Designing a minibinder against an anti-sigma factor antagonist

The target is an anti-sigma factor antagonist from the Bacteroidota/Chlorobiota group.

Target sequence: MQFSEERTGKFYVLNVSGRLDASTSSSFEEKLTSIIDSGEKNILINFKELDYISSMGLRVLLQAAKKVKVSQGSISLCEMKDNILEVFDIAGFTQVFQIYKTYNDAVA

Starting binder sequence: SPPPLTPEERRARRELEERRAYARSKRREKEAAFAAEAARNGRTEEYERERRRMERKFDDVQEVLDEVEEDLEEEERERQQQ

In silico complex, binder last:
Amino acid sequence: MQFSEERTGKFYVLNVSGRLDASTSSSFEEKLTSIIDSGEKNILINFKELDYISSMGLRVLLQAAKKVKVSQGSISLCEMKDNILEVFDIAGFTQVFQIYKTYNDAVA
Amino acid sequence: SPPPLTPEERRARRELEERRAYARSKRREKEAAFAAEAARNGRTEEYERERRRMERKFDDVQEVLDEVEEDLEEEERERQQQ
């Protein structure tokens, strides 16, 4: 599990790579919590290099979205591979998150 | 008897049930599509691999929704003890 971070337009961008599963979800949670606690309100997570997400990764995302909403911010997602997007669709999360097909659509 | 849920707690429970119902509906759709494929072309090795992938996706969704419910129950219990 690797992260990189950048700022583009209004977004604080978190790029994630690898797998979001039981062994990596705590690192993901710590990273998101740190970003939210630093005061960032407009977070974009780039899933271009994400190959898998488990129930633990989904839970971390939901909790982070709830936390940032308290501060009147939001979490947006982009670049999901089809297999990842299907999981979000099945769970009904495509109505919870603003999802952009591409990074450029999100930051334009 | 326990105190009634707050409006916010009731809304959270309704939203959770809506997500569960949606996931059940999608699972039934996929199961029907797999059954039709098996009837046409048999249960090939590719078919079995794809069916297991589909099952894992729905099991993961079920698990996260169960964990959301556990969180809601815990929050309700903590409020009731204040």

All structures and binding effects described here are predicted by computation, and none has been measured.

1. The change Y22H, in the binder's first helix, makes binding more likely by the model. Tyrosine hydrogen-bonds to the target's D89 and lies against D89 and I90. Histidine gives up that packing and bonds to the backbone of D89, which suggests that a compact polar side chain suits this spot better than a long aromatic one. This variant becomes the baseline.

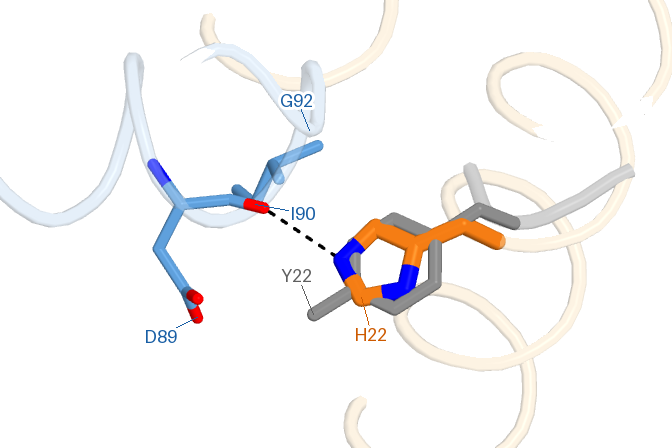
Y22H beside the target's D89, I90 and G92, with the old side chain in gray, the new one in orange and target residues in blue. Each close-up shows one of several predicted models, with close polar atoms joined by dashes; a bond that most other predictions lack is treated as absent in the text.

2. With R19F, also in the first helix, the predicted chance of binding is about the same. Arginine touches the target's F93, while phenylalanine spreads across G92, F93 and V96, and the binder's H22 gains contact with G92. However, the binder's D60 loses its hydrogen bond to the target's Y52 and its contact with S54. The gains and losses may cancel, and the baseline keeps R19.

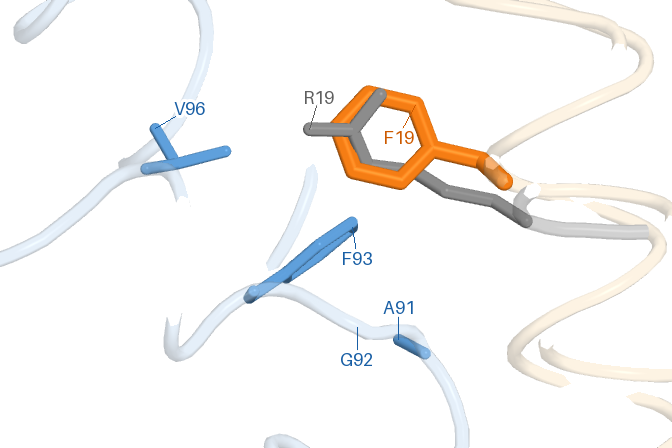
R19F with the target's A91, G92, F93 and V96.

3. R19Y gives a binder that the model finds less likely to bind. Tyrosine reaches the target's F93 and V96, and the binder's H22 again meets G92, but D60 lets go of the target's Y52, S54 and S55. Tyrosine differs from phenylalanine only by a hydroxyl, which may be awkward on this nonpolar patch, although the contacts do not establish that. The change is dropped.

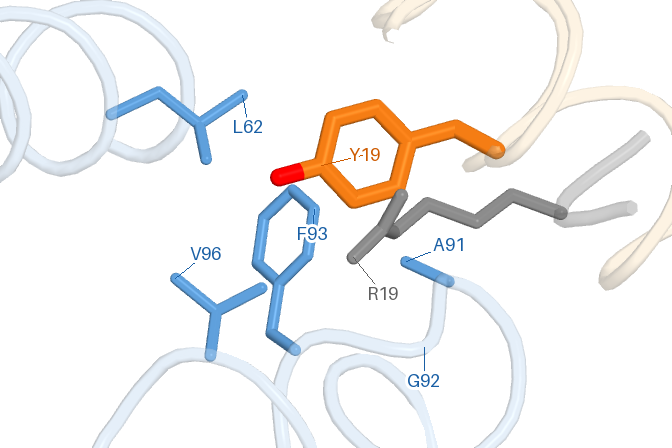
R19Y with the target's L62, A91, G92, F93 and V96.

4. F58Y and E75K, both in the second helix, together make binding far less likely in the model. Either ring at position 58 rests on the target's I90. At position 75, a salt bridge with the target's K66 gives way to two positive charges close together, and the binder's V64 also loses contact with the target's R59. Repulsion is a plausible cause, as is the cost of burying a new hydroxyl, but the two cannot be separated here. Neither change is kept.

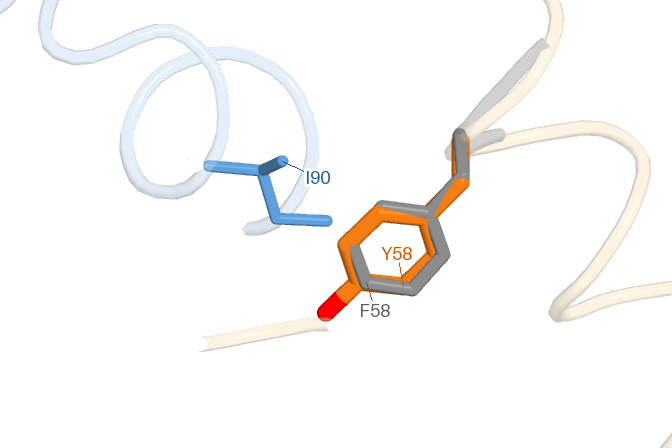
F58Y next to the target's I90.

5. By the model, E63R in the second helix leaves the binder less likely to bind. Glutamate hydrogen-bonds to the target's S55, whereas arginine merely leans against it. The binder's D60, a helical turn away, also loses its contacts with the target's Y52, S54 and S55. A long, positive side chain seems to unsettle this polar corner, so E63 stays.

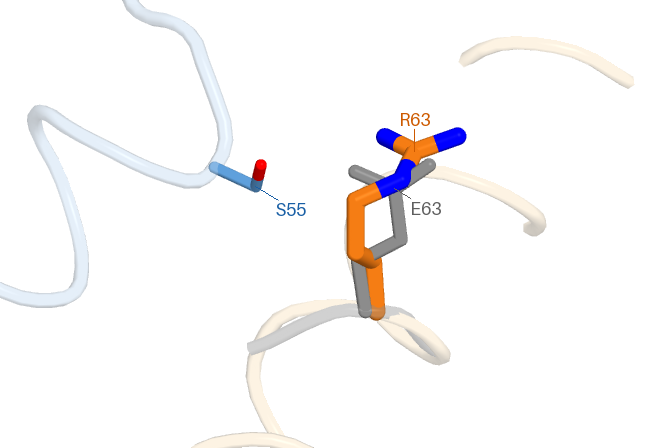
E63R next to the target's S55.

6. H22N makes the binder neither more nor less likely to bind, as far as the model can tell. Asparagine keeps the hydrogen bond to the backbone of the target's D89 and adds one to the backbone of I90. The binder's K26 moves against D89, while D60 slips off the target's S54 and S55. The result fits the idea that position 22 needs a compact backbone partner, with or without a ring. The baseline retains histidine.

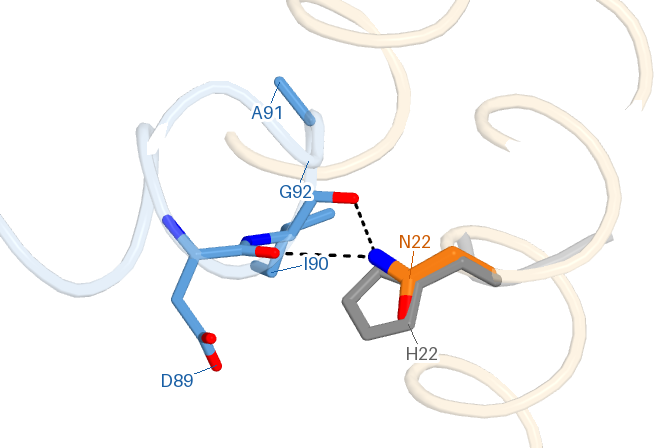
H22N with the target's D89, I90, A91 and G92.

7. K57R, in the second helix, lowers the predicted likelihood of binding. Both side chains form a salt bridge with the target's E86, but only lysine also lies against V87. The binder's V64 loses the target's R59 as well. Preserving the charge is not enough, perhaps because arginine's broad, polar tip fits less well beside V87. Lysine remains.

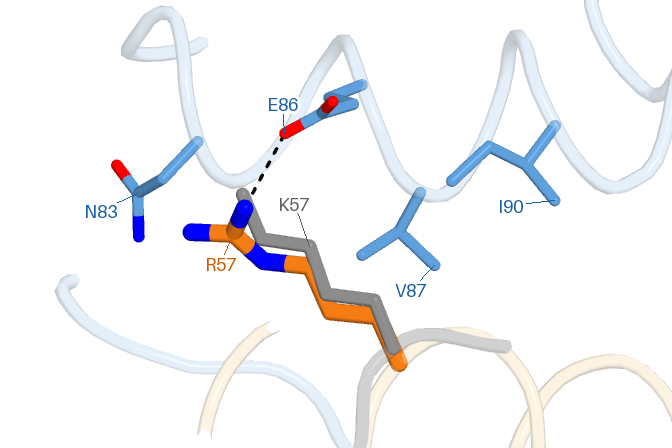
K57R with the target's N83, E86, V87 and I90.

8. A variant combining A12D in the first helix with E75A in the second is less likely to bind, by the model. The salt bridge to the target's K66 changes hands: position 75 loses it, and position 12, previously without a steady contact, picks it up. The binder's D71 gains a hydrogen bond to the target's Q63, but D60 loses Y52, S54 and S55. Reaching K66 from the other helix may shift the binder, though neither change can be blamed individually. Both are discarded.

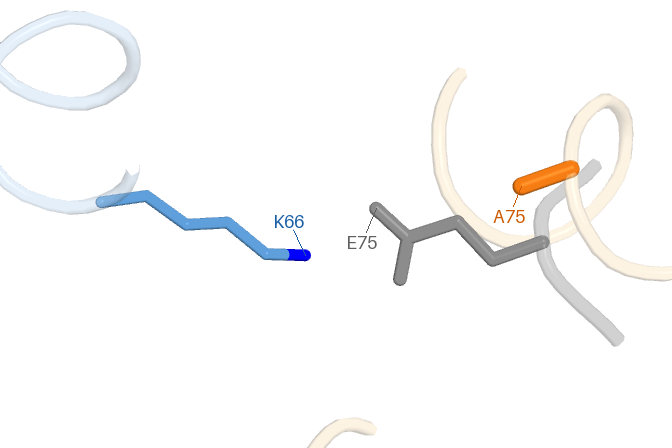
E75A near the target's K66.

9. When A23K and D60N are made together, the model finds binding far less likely. In the baseline, the binder's A23 just grazes the target's I90, and D60 hydrogen-bonds to Y52 while touching S54 and S55. The variant has no reliably predicted binding arrangement, so there are no new contacts to compare. A charged lysine beside nonpolar I90 could be costly, but that is conjecture and the role of N60 is unknown. The baseline stands.

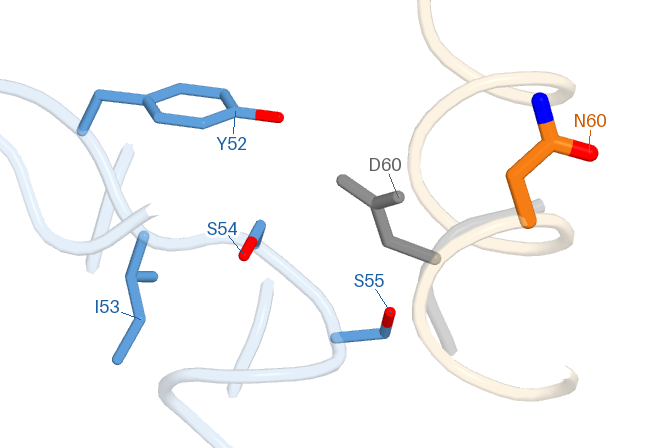
D60N near the target's Y52, I53, S54 and S55, with the variant laid onto the earlier design's pose.

10. The pair R19K and K57E produces a large fall in the modelled likelihood of binding. Lysine at position 19 still touches the target's F93. Glutamate at position 57 still touches V87, but it cannot form the salt bridge and puts a negative charge near the target's E86. The binder's V64 also loses the target's R59. The charge reversal is the natural suspect, although it is not tested alone. Neither change goes forward.

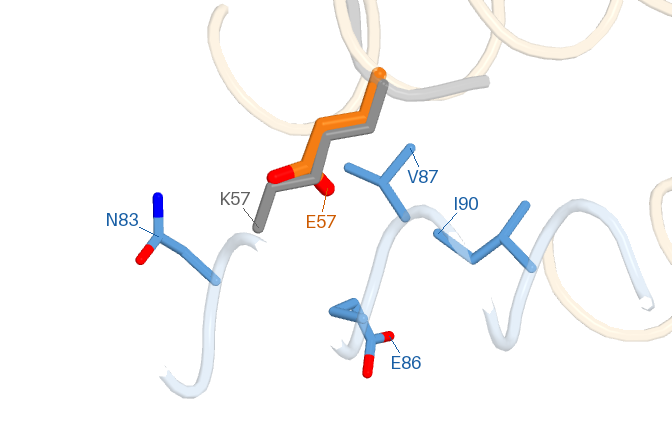
K57E with the target's N83, E86, V87 and I90.

11. E75Y is predicted to make the binder less likely to bind. The salt bridge to the target's K66 disappears, and tyrosine finds no steady partner in its place. No other contact changes, so the charge pair appears useful in this baseline, though an exposed ring may carry a cost of its own. E75 is retained.

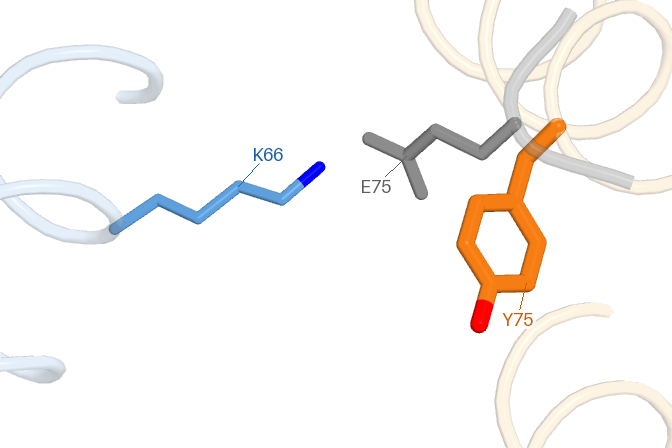
E75Y near the target's K66.

12. With V64M, in the second helix, the binder is more likely to bind according to the model. Valine and methionine touch the same target residues: S55, L58, R59 and F93. The longer, flexible methionine probably fills this largely nonpolar site more fully, and it also favors a helix more than valine does. Elsewhere, the binder's H22 gains the target's G92, while R19 leaves F93 and D60 leaves S54 and S55. This variant, carrying H22 and M64, becomes the baseline.

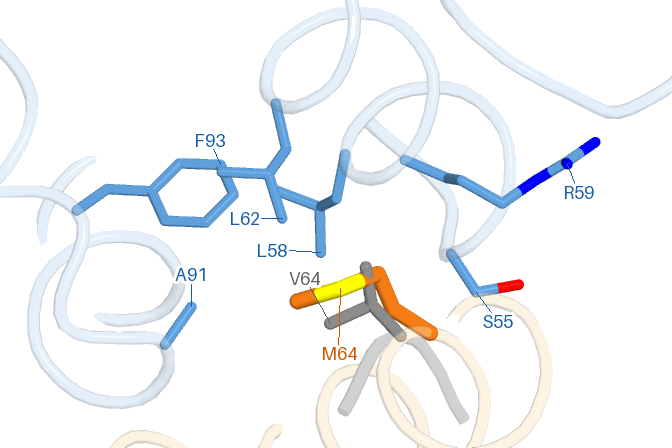
V64M with the target's S55, L58, R59, L62, A91 and F93.

13. A23F, in the first helix, leaves the modelled chance of binding essentially unchanged. Alanine only brushes the target's I90, and phenylalanine makes a firm contact with it. The binder's F58 and V61 already lie against I90 in the starting design, so further cover may add little. The baseline keeps alanine.

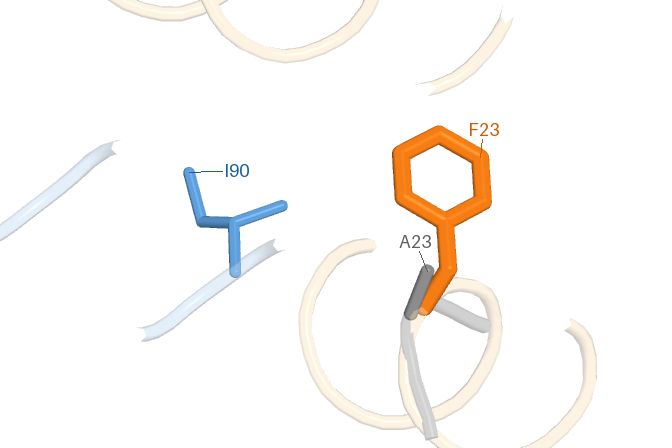
A23F next to the target's I90.

14. After K57N, the model rates the binder about as likely to bind as the baseline. Asparagine stays against the target's V87 but gives up lysine's packing and salt bridge with E86, and the binder's M54 loses E86 too. That bridge therefore looks dispensable here. Taken with K57R, the result suggests that contact with V87 matters more than a positive charge. The change is not adopted.

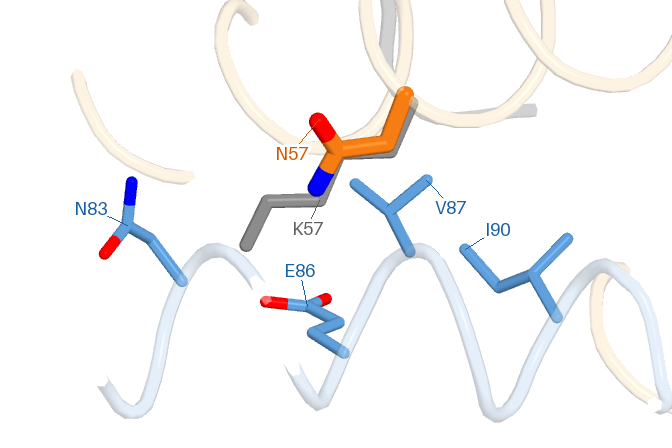
K57N with the target's N83, E86, V87 and I90.

15. E75A, this time alone, has no clear effect on the predicted likelihood of binding. In the current baseline, E75 no longer holds a steady contact with the target, and alanine makes none either. This may explain the contrast with E75Y, which removed an existing bridge to the target's K66. A residue's value can depend on the design around it. E75 stays in place.

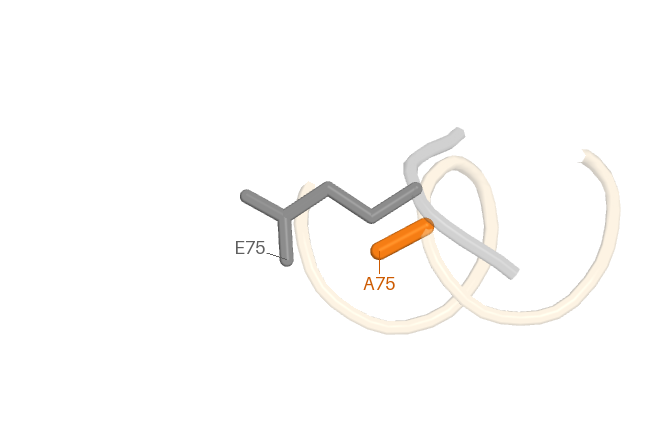
E75A, with no target residue close enough to be drawn.

16. R19L and D60I together make the binder more likely to bind, by the model. Position 19 moves from the target's L62, which arginine touches in this baseline, to G92. At position 60, aspartate only skims the target's Y52 and S55, whereas isoleucine settles against Y52 and S54. Replacing a poorly paired charge with a nonpolar side chain beside the tyrosine ring is a plausible gain, but the credit belongs to the pair. Both changes enter the baseline.

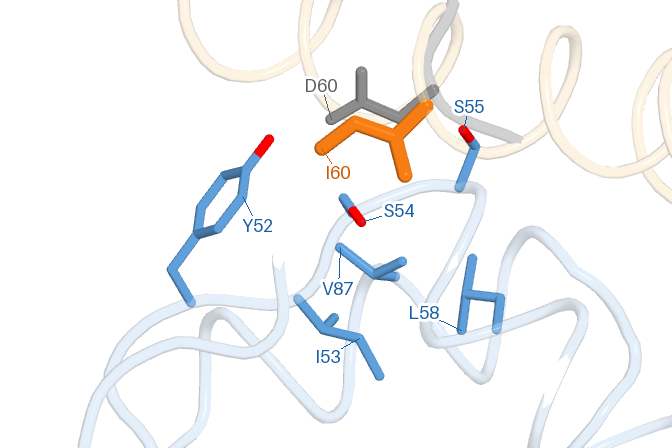
D60I with the target's Y52, I53, S54, S55, L58 and V87.

17. For K57L, predicted binding is about as likely as before. Lysine lies along the target's N83, E86 and V87 and forms a salt bridge with E86, while leucine touches E86, V87 and I90. The binder's R53 now pairs with the target's E86, its K30 stops doing so, and its E50 comes unfavorably close to that same acid. Again, an uncharged residue that keeps contact with V87 seems sufficient. The baseline keeps K57.

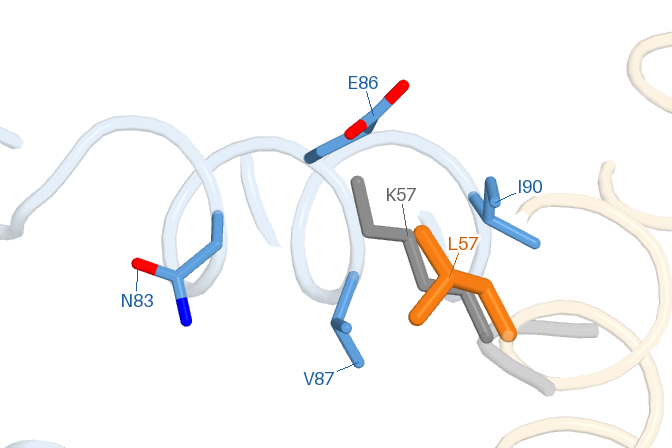
K57L with the target's N83, E86, V87 and I90.

18. H22F combined with I60D leaves the binder far less likely to bind in the model. Phenylalanine lies over the target's I90, A91 and G92 but cannot make histidine's hydrogen bond to the D89 backbone. Aspartate trades isoleucine's packing against Y52 and S54 for faint contact with Y52 and S55. The binder's charges around the target's E86 rearrange, K26 meets the target's I90, and E67 loses its hydrogen bond to the target's S55. Both changes remove a plausible anchor, so their shares of the loss are unknown. Neither is kept.

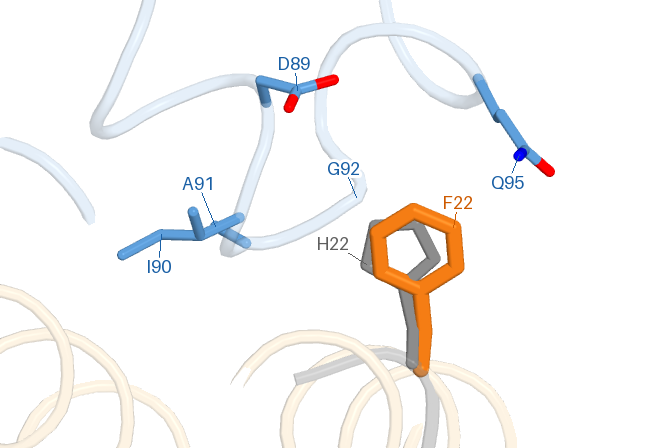
H22F with the target's D89, I90, A91, G92 and Q95.

The best design overall is variant 16, which carries R19L, Y22H, D60I and V64M. By the model, it is far more likely to bind than the starting design, and its interface is predicted with confidence.

Final binder sequence: SPPPLTPEERRARRELEELRAHARSKRREKEAAFAAEAARNGRTEEYERERRRMERKFDIVQEMLDEVEEDLEEEERERQQQ

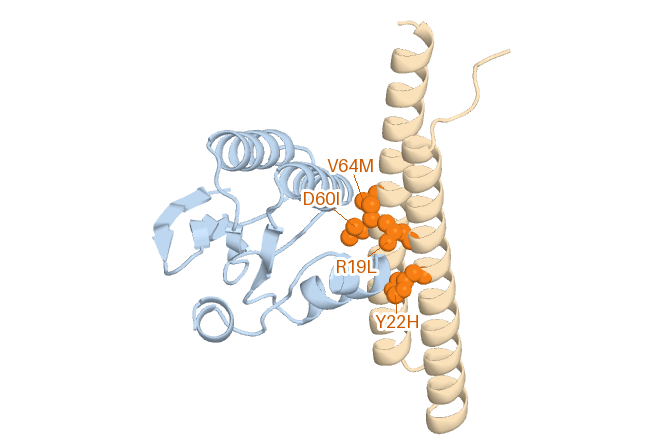
The whole final complex, with the target in pale blue, the binder in pale orange and the side chains that differ from the start as orange spheres.

For this target, the predictions favor a nonpolar center on the binder's second helix. Methionine at position 64 sits among the target's S55, L58, R59 and F93, while the binder's F58 and V61 cover I90, with V61 also reaching A91. Isoleucine at position 60, against the target's Y52 and S54, is favored together with leucine at position 19, against G92. Position 22 does best with a compact polar residue, histidine or asparagine, that bonds to the backbone of the target's D89.

Around this center, the favored design has complementary charges. The binder's K26 pairs with the target's D89, its K30 and K57 with E86, and its D71 with R59. Its E63 and E67 both meet the target's S55. Position 57 accepts lysine, asparagine or leucine, all of which touch the target's V87, and position 75 tolerates alanine once it no longer reaches the target's K66.

The predictions argue against arginine at binder positions 57 and 63 and tyrosine at 19 and 75. They also discourage an acid beside the target's E86 at position 57 or a base facing its K66, although that evidence comes from paired changes. Added aromatic contact at positions 19 and 23 brings no predicted gain, so the fit of a side chain appears to matter more than how much of the target it touches.